# Antibody Fv variants against a Mycoplasma sigma factor-like helix-turn-helix DNA-binding protein

Target sequence: MKKNPLNEREKWLVYYDRYEHFLTQAQKQTFHLYYLEDLTLQEVADVLATTRQAVSDTLKKARQKLSSVAAKLRG

Starting Fv, with each chain numbered sequentially: VH: QVQLVQSGAEVKKPGSSVKVSCKASGYTFALNPAHWVRQAPGQGLEWMGWIVAINGRTQYNEKFKGRVTITADKSTSTAYMELSSLRSEDTAVYYCARFGGRRGYWGQGTTVTVSS VL: DIQMTQSPSSLSASVGDRVTITCKASQNVDSDLAWYQQKPGKAPKSLISSATSLDSGVPSRFSGSGSGTDFTLTISSLQPEDFATYFCQQDYSSPTTFGQGTKVEIK

Predicted structure:
Amino acid sequence: MKKNPLNEREKWLVYYDRYEHFLTQAQKQTFHLYYLEDLTLQEVADVLATTRQAVSDTLKKARQKLSSVAAKLRG
Amino acid sequence: QVQLVQSGAEVKKPGSSVKVSCKASGYTFALNPAHWVRQAPGQGLEWMGWIVAINGRTQYNEKFKGRVTITADKSTSTAYMELSSLRSEDTAVYYCARFGGRRGYWGQGTTVTVSS
Amino acid sequence: DIQMTQSPSSLSASVGDRVTITCKASQNVDSDLAWYQQKPGKAPKSLISSATSLDSGVPSRFSGSGSGTDFTLTISSLQPEDFATYFCQQDYSSPTTFGQGTKVEIK
């Protein structure tokens, strides 16, 4: 049950490049640290002075928003 | 092309202090925690602490709390680790590292020898 | 802190042997587990990230498996240049922690 992190990660980077303006500042900051700077969830939490769970939750919301926008604006 | 280049070897007397530098290139230094890890001869890796340069936040291993100070200079992309009140047990190779989710990068190491 | 325990502490094997090193975390670390190779006098070198992802330039005889608490590094056919000490590292929870190392000696 192994993921292909490269394909999944590249999808999110493509969506972010197109649709980041639909994200809140917190969502953009968290997404940038995790995906563009390649920090672990715990490292992002350390940088932002928050918890690993809060980072995970923010990323989930960001990914859901990017997916929703991509589906609506698919073109 | 991530690089971490450390300062040279040091020979120190017990009771003194040592400050090791680590110059980073090839990534956004200010946003990535800079970690310090040491390795005594024949021993495993021992994490000492980290700093995030953009906000100055640090965390230290309790073993070293009170003796270790980690600092950073954003303008030169350089992290520093200072260990005070040196003992012979502090003889080790000291590494800086940038870990990240997909690949860890390490400096070349700085040998610190504490001898009378 | 999450303790990382490697097994065995050392081993001797012949060129061509399959070598398996295990790493056990004291609590769940998902897949936030890295493997490093260290040769005498050198800095650790990254082999595997995210438990299973082989880093670029690393020979395909190296592989990683596992998630949660139990992880394995496998060398499918040991080569003379694989004489080294191997470490696991969790980066799931701060502070990051390392296994004590496994020294692999060639017979």
């Amino acid at each position: 049950m192994k993921k292909n992190p490269l394909n999944e990660r590249e999808k999110w980077l493509v969506y972010y490049d197109r649709y980041e303006h639909f994200l809140t500042q917190a969502q953009k900051q968290t997404f940038h640290l995790y995906y563009l700077e390649d920090l672990t969830l715990q490292e992002v939490a350390d940088v932002l002075a928050t918890t690993r769970q809060a980072v995970s939750d923010t990323l989930k919301k960001a990914r859901q928003k990017l997916s929703s926008v991509a589906a609506k604006l698919r073109g | 092309q991530v690089q971490l280049v450390q300062s040279g070897a040091e020979v120190k007397k017990p009771g003194s202090s040592v400050k090791v530098s680590c110059k980073a290139s090839g990534y956004t230094f200010a946003l990535n925690p800079a970690h310090w890890v040491r390795q005594a001869p024949g021993q495993g890796l021992e994490w000492m602490g980290w700093i995030v340069a953009i906000n100055g936040r640090t965390q230290y291993n309790e073993k070293f709390k009170g003796r270790v100070t980690i600092t950073a200079d954003k303008s030169t992309s350089t992290a520093y680790m200072e260990l005070s009140s040196l003992r012979s047990e502090d003889t080790a190779v000291y590494y800086c590292a940038r870990f990240g989710g997909r690949r860890g990068y390490w400096g070349q190491g700085t040998t610190v020898t504490v001898s009378s | 802190d999450i303790q990382m325990t490697q097994s065995p502490s050392s081993l001797s094997a012949s060129v061509g042997d399959r070598v398996t090193i295990t790493c056990k975390a004291s609590q769940n670390v998902d897949s936030d587990l890295a493997w490093y190779q260290q040769k005498p006098g050198k800095a650790p070198k990254s082999l595997i990230s995210s438990a299973t992802s082989l880093d670029s330039g690393v020979p395909s005889r190296f592989s990683g498996s596992g998630s949660g608490t139990d992880f394995t590094l496998t060398i499918s056919s040991l080569q003379p240049e694989d004489f080294a000490t191997y470490f696991c590292q969790q980066d799931y929870s701060s502070p990051t922690t390392f296994g004590q190392g496994t020294k692999v000696e060639i017979k």

All structures and binding effects were computed, and confirming them would take experiments.

## Heavy G101F + R103T

In CDR-H3, heavy G101 formed a backbone hydrogen bond with target D38, which heavy R103 only grazed. Predicted binding was weaker with this pair. F101 added contacts with target P5, L6 and R9, but T103 made no lasting contact, and heavy G100 lost its backbone bond to target E43. The ring may have disturbed the loop.

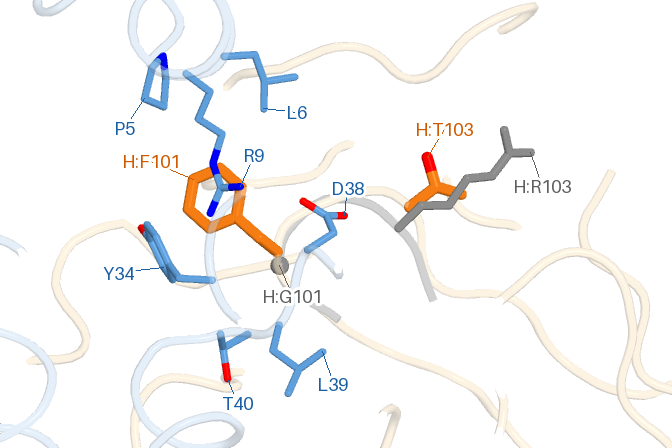
Heavy G101F + R103T near target P5, L6, R9 and D38, with old side chains gray, new ones orange and target residues blue. The close-ups each come from a single predicted structure, whose polar contacts are dashed; the description keeps to bonds found in a majority of the models.

## Heavy G101Q + light S53I

Heavy G101 touched the target only through its backbone, and light S53 in CDR-L2 had no stable contact. The calculation favored this variant, which became the parent sequence. Q101 kept the backbone bond, lay against target Y34, D38, L39 and T40, and hydrogen-bonded to the Y34 and L39 backbones. I53 made no stable contact, so the glutamine amide probably mattered more, although it was not tested alone.

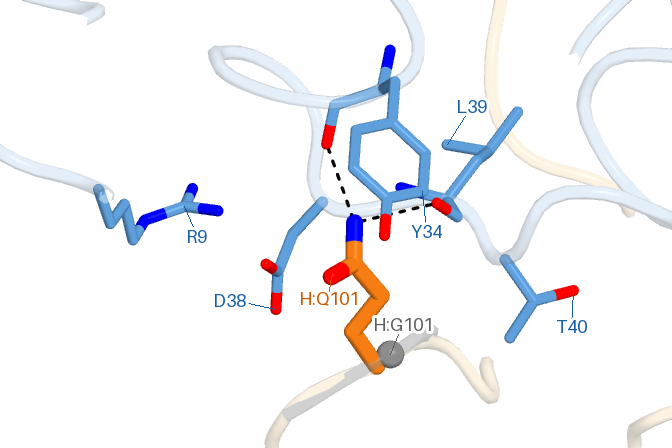
Heavy G101Q beside target Y34, D38, L39 and T40.

## Light Y92D

Light Y92 in CDR-L3 rested against target R52 and bonded to it through its backbone. Aspartate reduced predicted binding. A salt bridge to R52 replaced both interactions, and perhaps added little because light D30 and D32 already paired with that arginine.

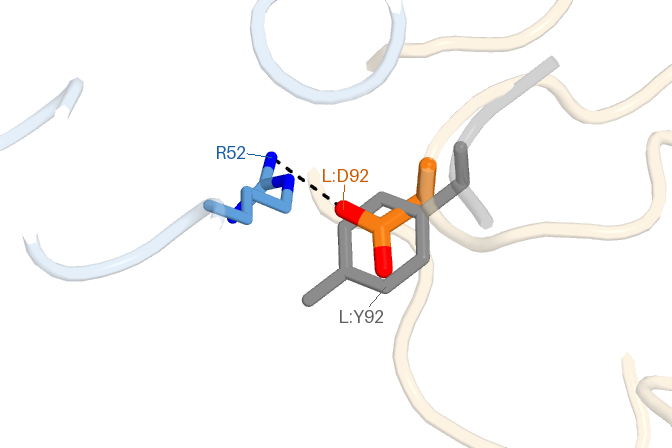
Light Y92D beside target R52.

## Light L33F + D91L

Light L33 in CDR-L1 had no stable target contact, while light D91 in CDR-L3 touched target T40 and lay near the like-charged E43. Predicted binding improved, and both mutations entered the parent sequence. L91 retained the T40 contact without the negative charge. Relief of repulsion was the likely cause, though F33 could have acted indirectly.

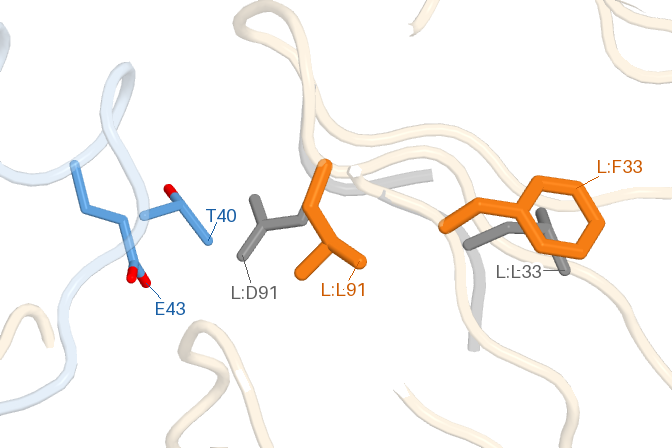
Light L33F + D91L with target T40 and E43.

## Heavy R57L + R102A

Heavy R57 in CDR-H2 bonded to the backbone of target D46 and touched A49. Heavy R102 formed a salt bridge with target D38, close to the positive R9. This variant was disfavored by the calculation. L57 only brushed the target, and A102 kept just a backbone bond to D38. The lost polar contacts apparently outweighed any relief of repulsion.

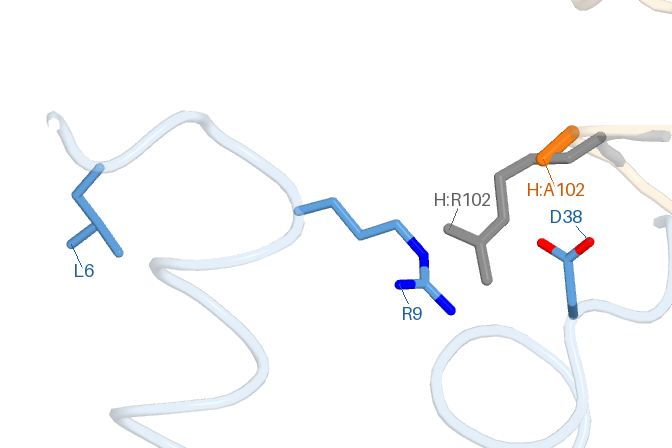
Heavy R102A near target L6, R9 and D38.

## Heavy N55I + R102G

Heavy N55 in CDR-H2 hydrogen-bonded to the backbone of target V47, while heavy R102 paired with target D38. Predicted binding was weaker than for the parent sequence. Isoleucine could not supply the hydrogen bond, and glycine gave up the salt bridge. Either loss could have been responsible.

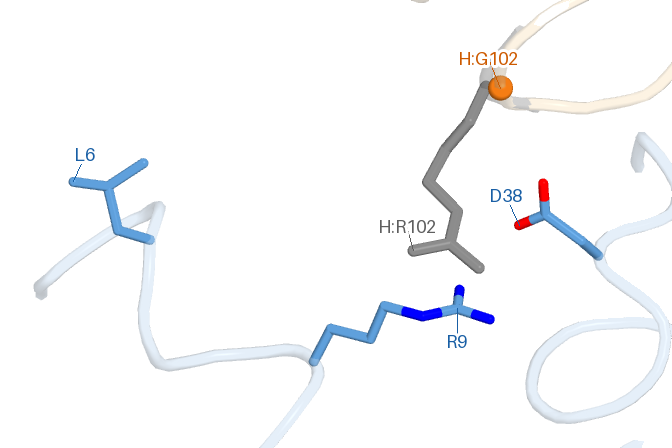
Heavy R102G near target L6, R9 and D38.

## Heavy T28K

Heavy T28 in CDR-H1 touched and hydrogen-bonded to target E37. Lysine left predicted binding essentially unchanged and was not retained. A salt bridge replaced the hydrogen bond, apparently an even exchange.

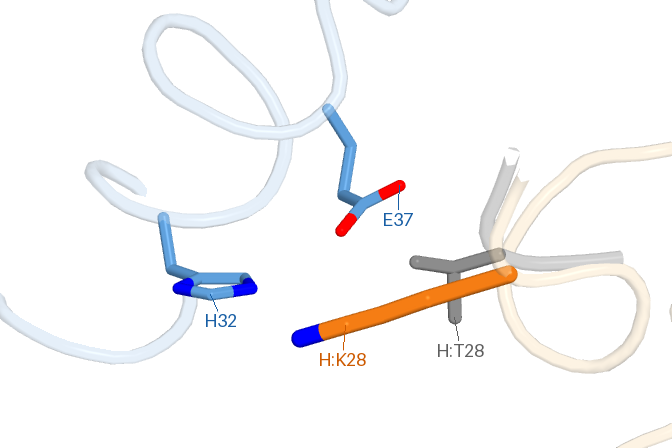
Heavy T28K near target H32 and E37.

## Heavy L31V + light D32Y

Heavy L31 in CDR-H1 lay against target L33 and E37, and light D32 in CDR-L1 formed a salt bridge with target R52. Together, the mutations reduced predicted binding. V31 kept the same partners, whereas Y32 bonded to target Y34 and touched T40 and L41. Losing the charge pairing with R52 was the likelier cost.

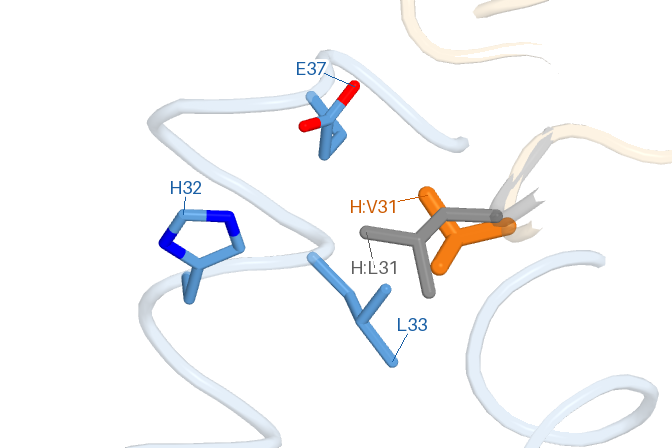
Heavy L31V beside target H32, L33 and E37.

## Heavy R57L + R98Y

Heavy R57 and R98 (CDR-H3) hydrogen-bonded to the backbones of target D46 and E37, respectively. Predicted binding was far weaker. Both bonds disappeared, with L57 touching only target A49 and Y98 making no stable contact. The earlier R57L variant had fallen less, which hinted at a role for R98 without isolating it.

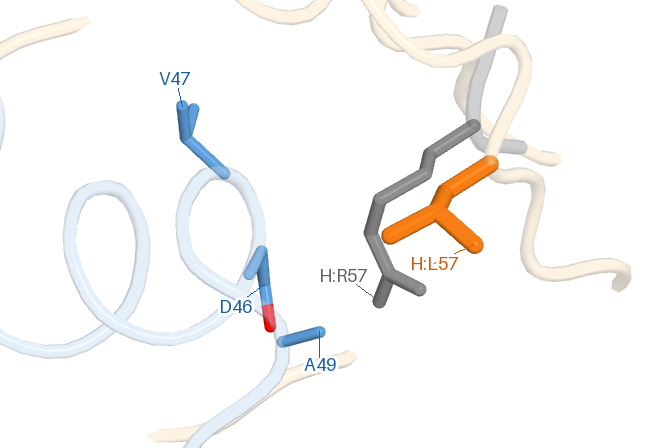
Heavy R57L near target D46, V47 and A49.

## Heavy H35Y

Heavy H35 in CDR-H1 hydrogen-bonded to target E43, though not in every model. Tyrosine gave stronger predicted binding and joined the parent sequence. Y35 both bonded to E43 and pressed against it, and backbone bonds formed from heavy G100 to E43 and from light L91 to target T40. The longer side chain probably seated the neighboring loops better.

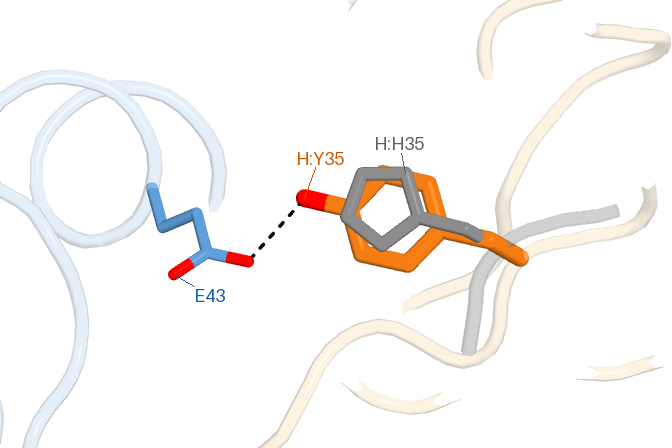
Heavy H35Y beside target E43.

## Heavy P33F + R98I

Heavy P33 in CDR-H1 sat against target L39 and V47, and heavy R98 bonded to the target E37 backbone. The calculation disfavored the pair. F33 left L39 and touched target E43, D46 and V47, while I98 made no stable contact. Both a poorly fitting ring and the missing arginine bond were plausible causes.

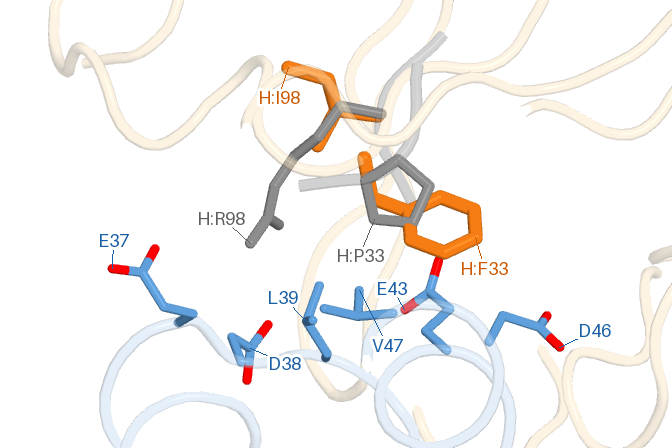
Heavy P33F + R98I near target E37, L39, E43, D46 and V47.

## Light Y92L + S94T

In CDR-L3, light Y92 engaged target R52 and light S94 touched target Q42. Predicted binding was reduced. T94 gained a hydrogen bond to target D46, but L92, though still touching R52, lost its backbone bond, as did light L91 with target T40. The loop may have shifted.

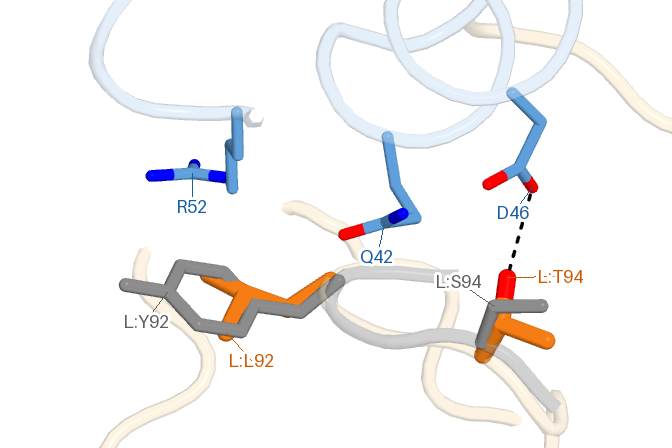
Light Y92L + S94T with target Q42, D46 and R52.

## Heavy Y35L

Heavy Y35 contacted and hydrogen-bonded to target E43. With leucine, predicted binding was weaker. L35 had no stable target contact, and the backbone bonds from heavy G100 and light L91 vanished, suggesting that this position needed both reach and a hydrogen-bond donor.

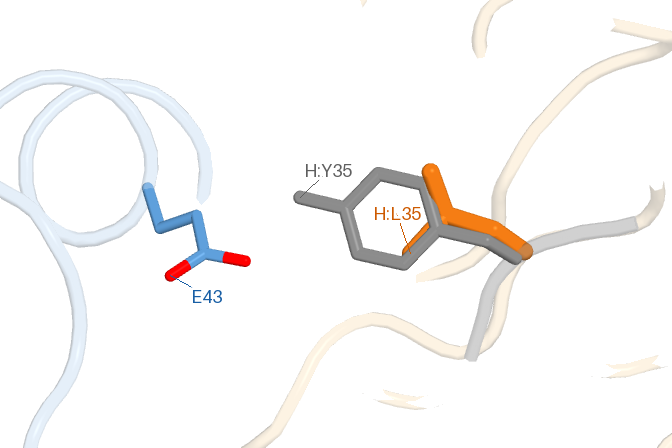
Heavy Y35L near target E43.

## Heavy P33N

Heavy P33 made nonpolar contacts with target L39 and V47. Asparagine was disfavored by the calculation. It traded these for a hydrogen bond to target D46, and the heavy G100 and light L91 backbone bonds were lost. A compact, nonpolar ring apparently suited this patch better.

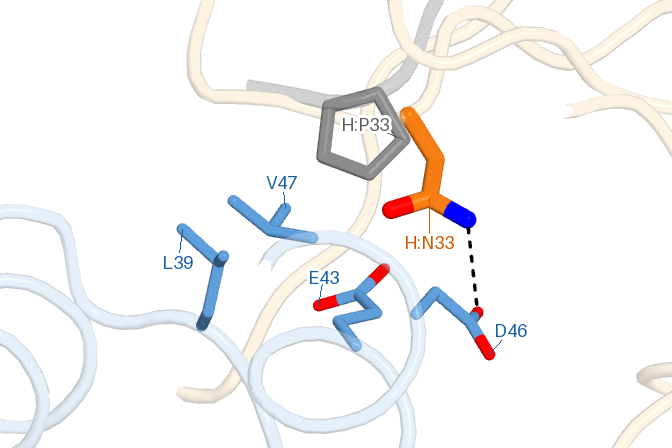
Heavy P33N near target L39, E43, D46 and V47.

## Light S94Y

Light S94 touched target Q42. The larger tyrosine reduced predicted binding. It added a hydrogen bond to target D46, but heavy P33 lost contact with target V47, and the heavy G100 and light L91 backbone bonds disappeared. Its bulk may have displaced the target slightly.

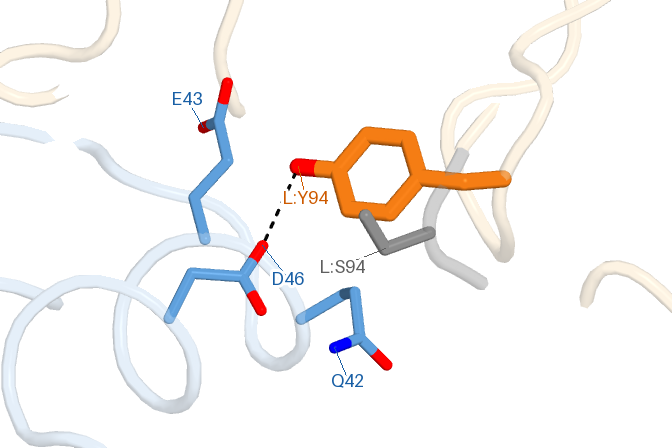
Light S94Y near target Q42, E43 and D46.

## Final design and target preferences

The best design carried heavy H35Y + G101Q and light L33F + S53I + D91L. Its predicted binding was far stronger than that of the starting Fv, and its interface was modelled with confidence.

Final sequence: VH: QVQLVQSGAEVKKPGSSVKVSCKASGYTFALNPAYWVRQAPGQGLEWMGWIVAINGRTQYNEKFKGRVTITADKSTSTAYMELSSLRSEDTAVYYCARFGQRRGYWGQGTTVTVSS VL: DIQMTQSPSSLSASVGDRVTITCKASQNVDSDFAWYQQKPGKAPKSLISSATILDSGVPSRFSGSGSGTDFTLTISSLQPEDFATYFCQQLYSSPTTFGQGTKVEIK

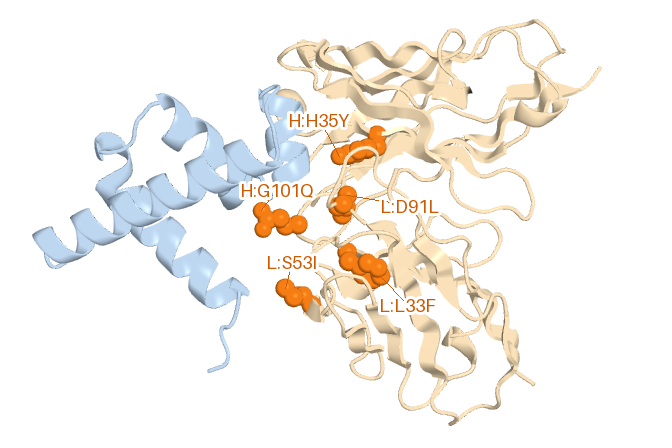
The final complex, with the target pale blue, the binder pale orange and mutated side chains as orange spheres.

The predictions favored hydrogen-bond donors around the target's acidic residues and accessible backbone: tyrosine at heavy 35 for target E43, and glutamine at heavy 101 for target Y34 and L39. Variants lacking heavy N55, R57, R98 or R102 were disfavored, although each also carried another mutation. Heavy 28 accepted threonine or lysine.

Elsewhere, the calculations preferred compact proline at heavy 33 against target L39 and V47, uncharged leucine at light 91 near target E43, and small serine at light 94. Target R52 was best served by light Y92 alongside the acidic light D30 and D32. The predictions argued against aspartate at light 92, aromatic bulk at light 94, and new hydrogen bonds to target D46 made at the expense of existing contacts.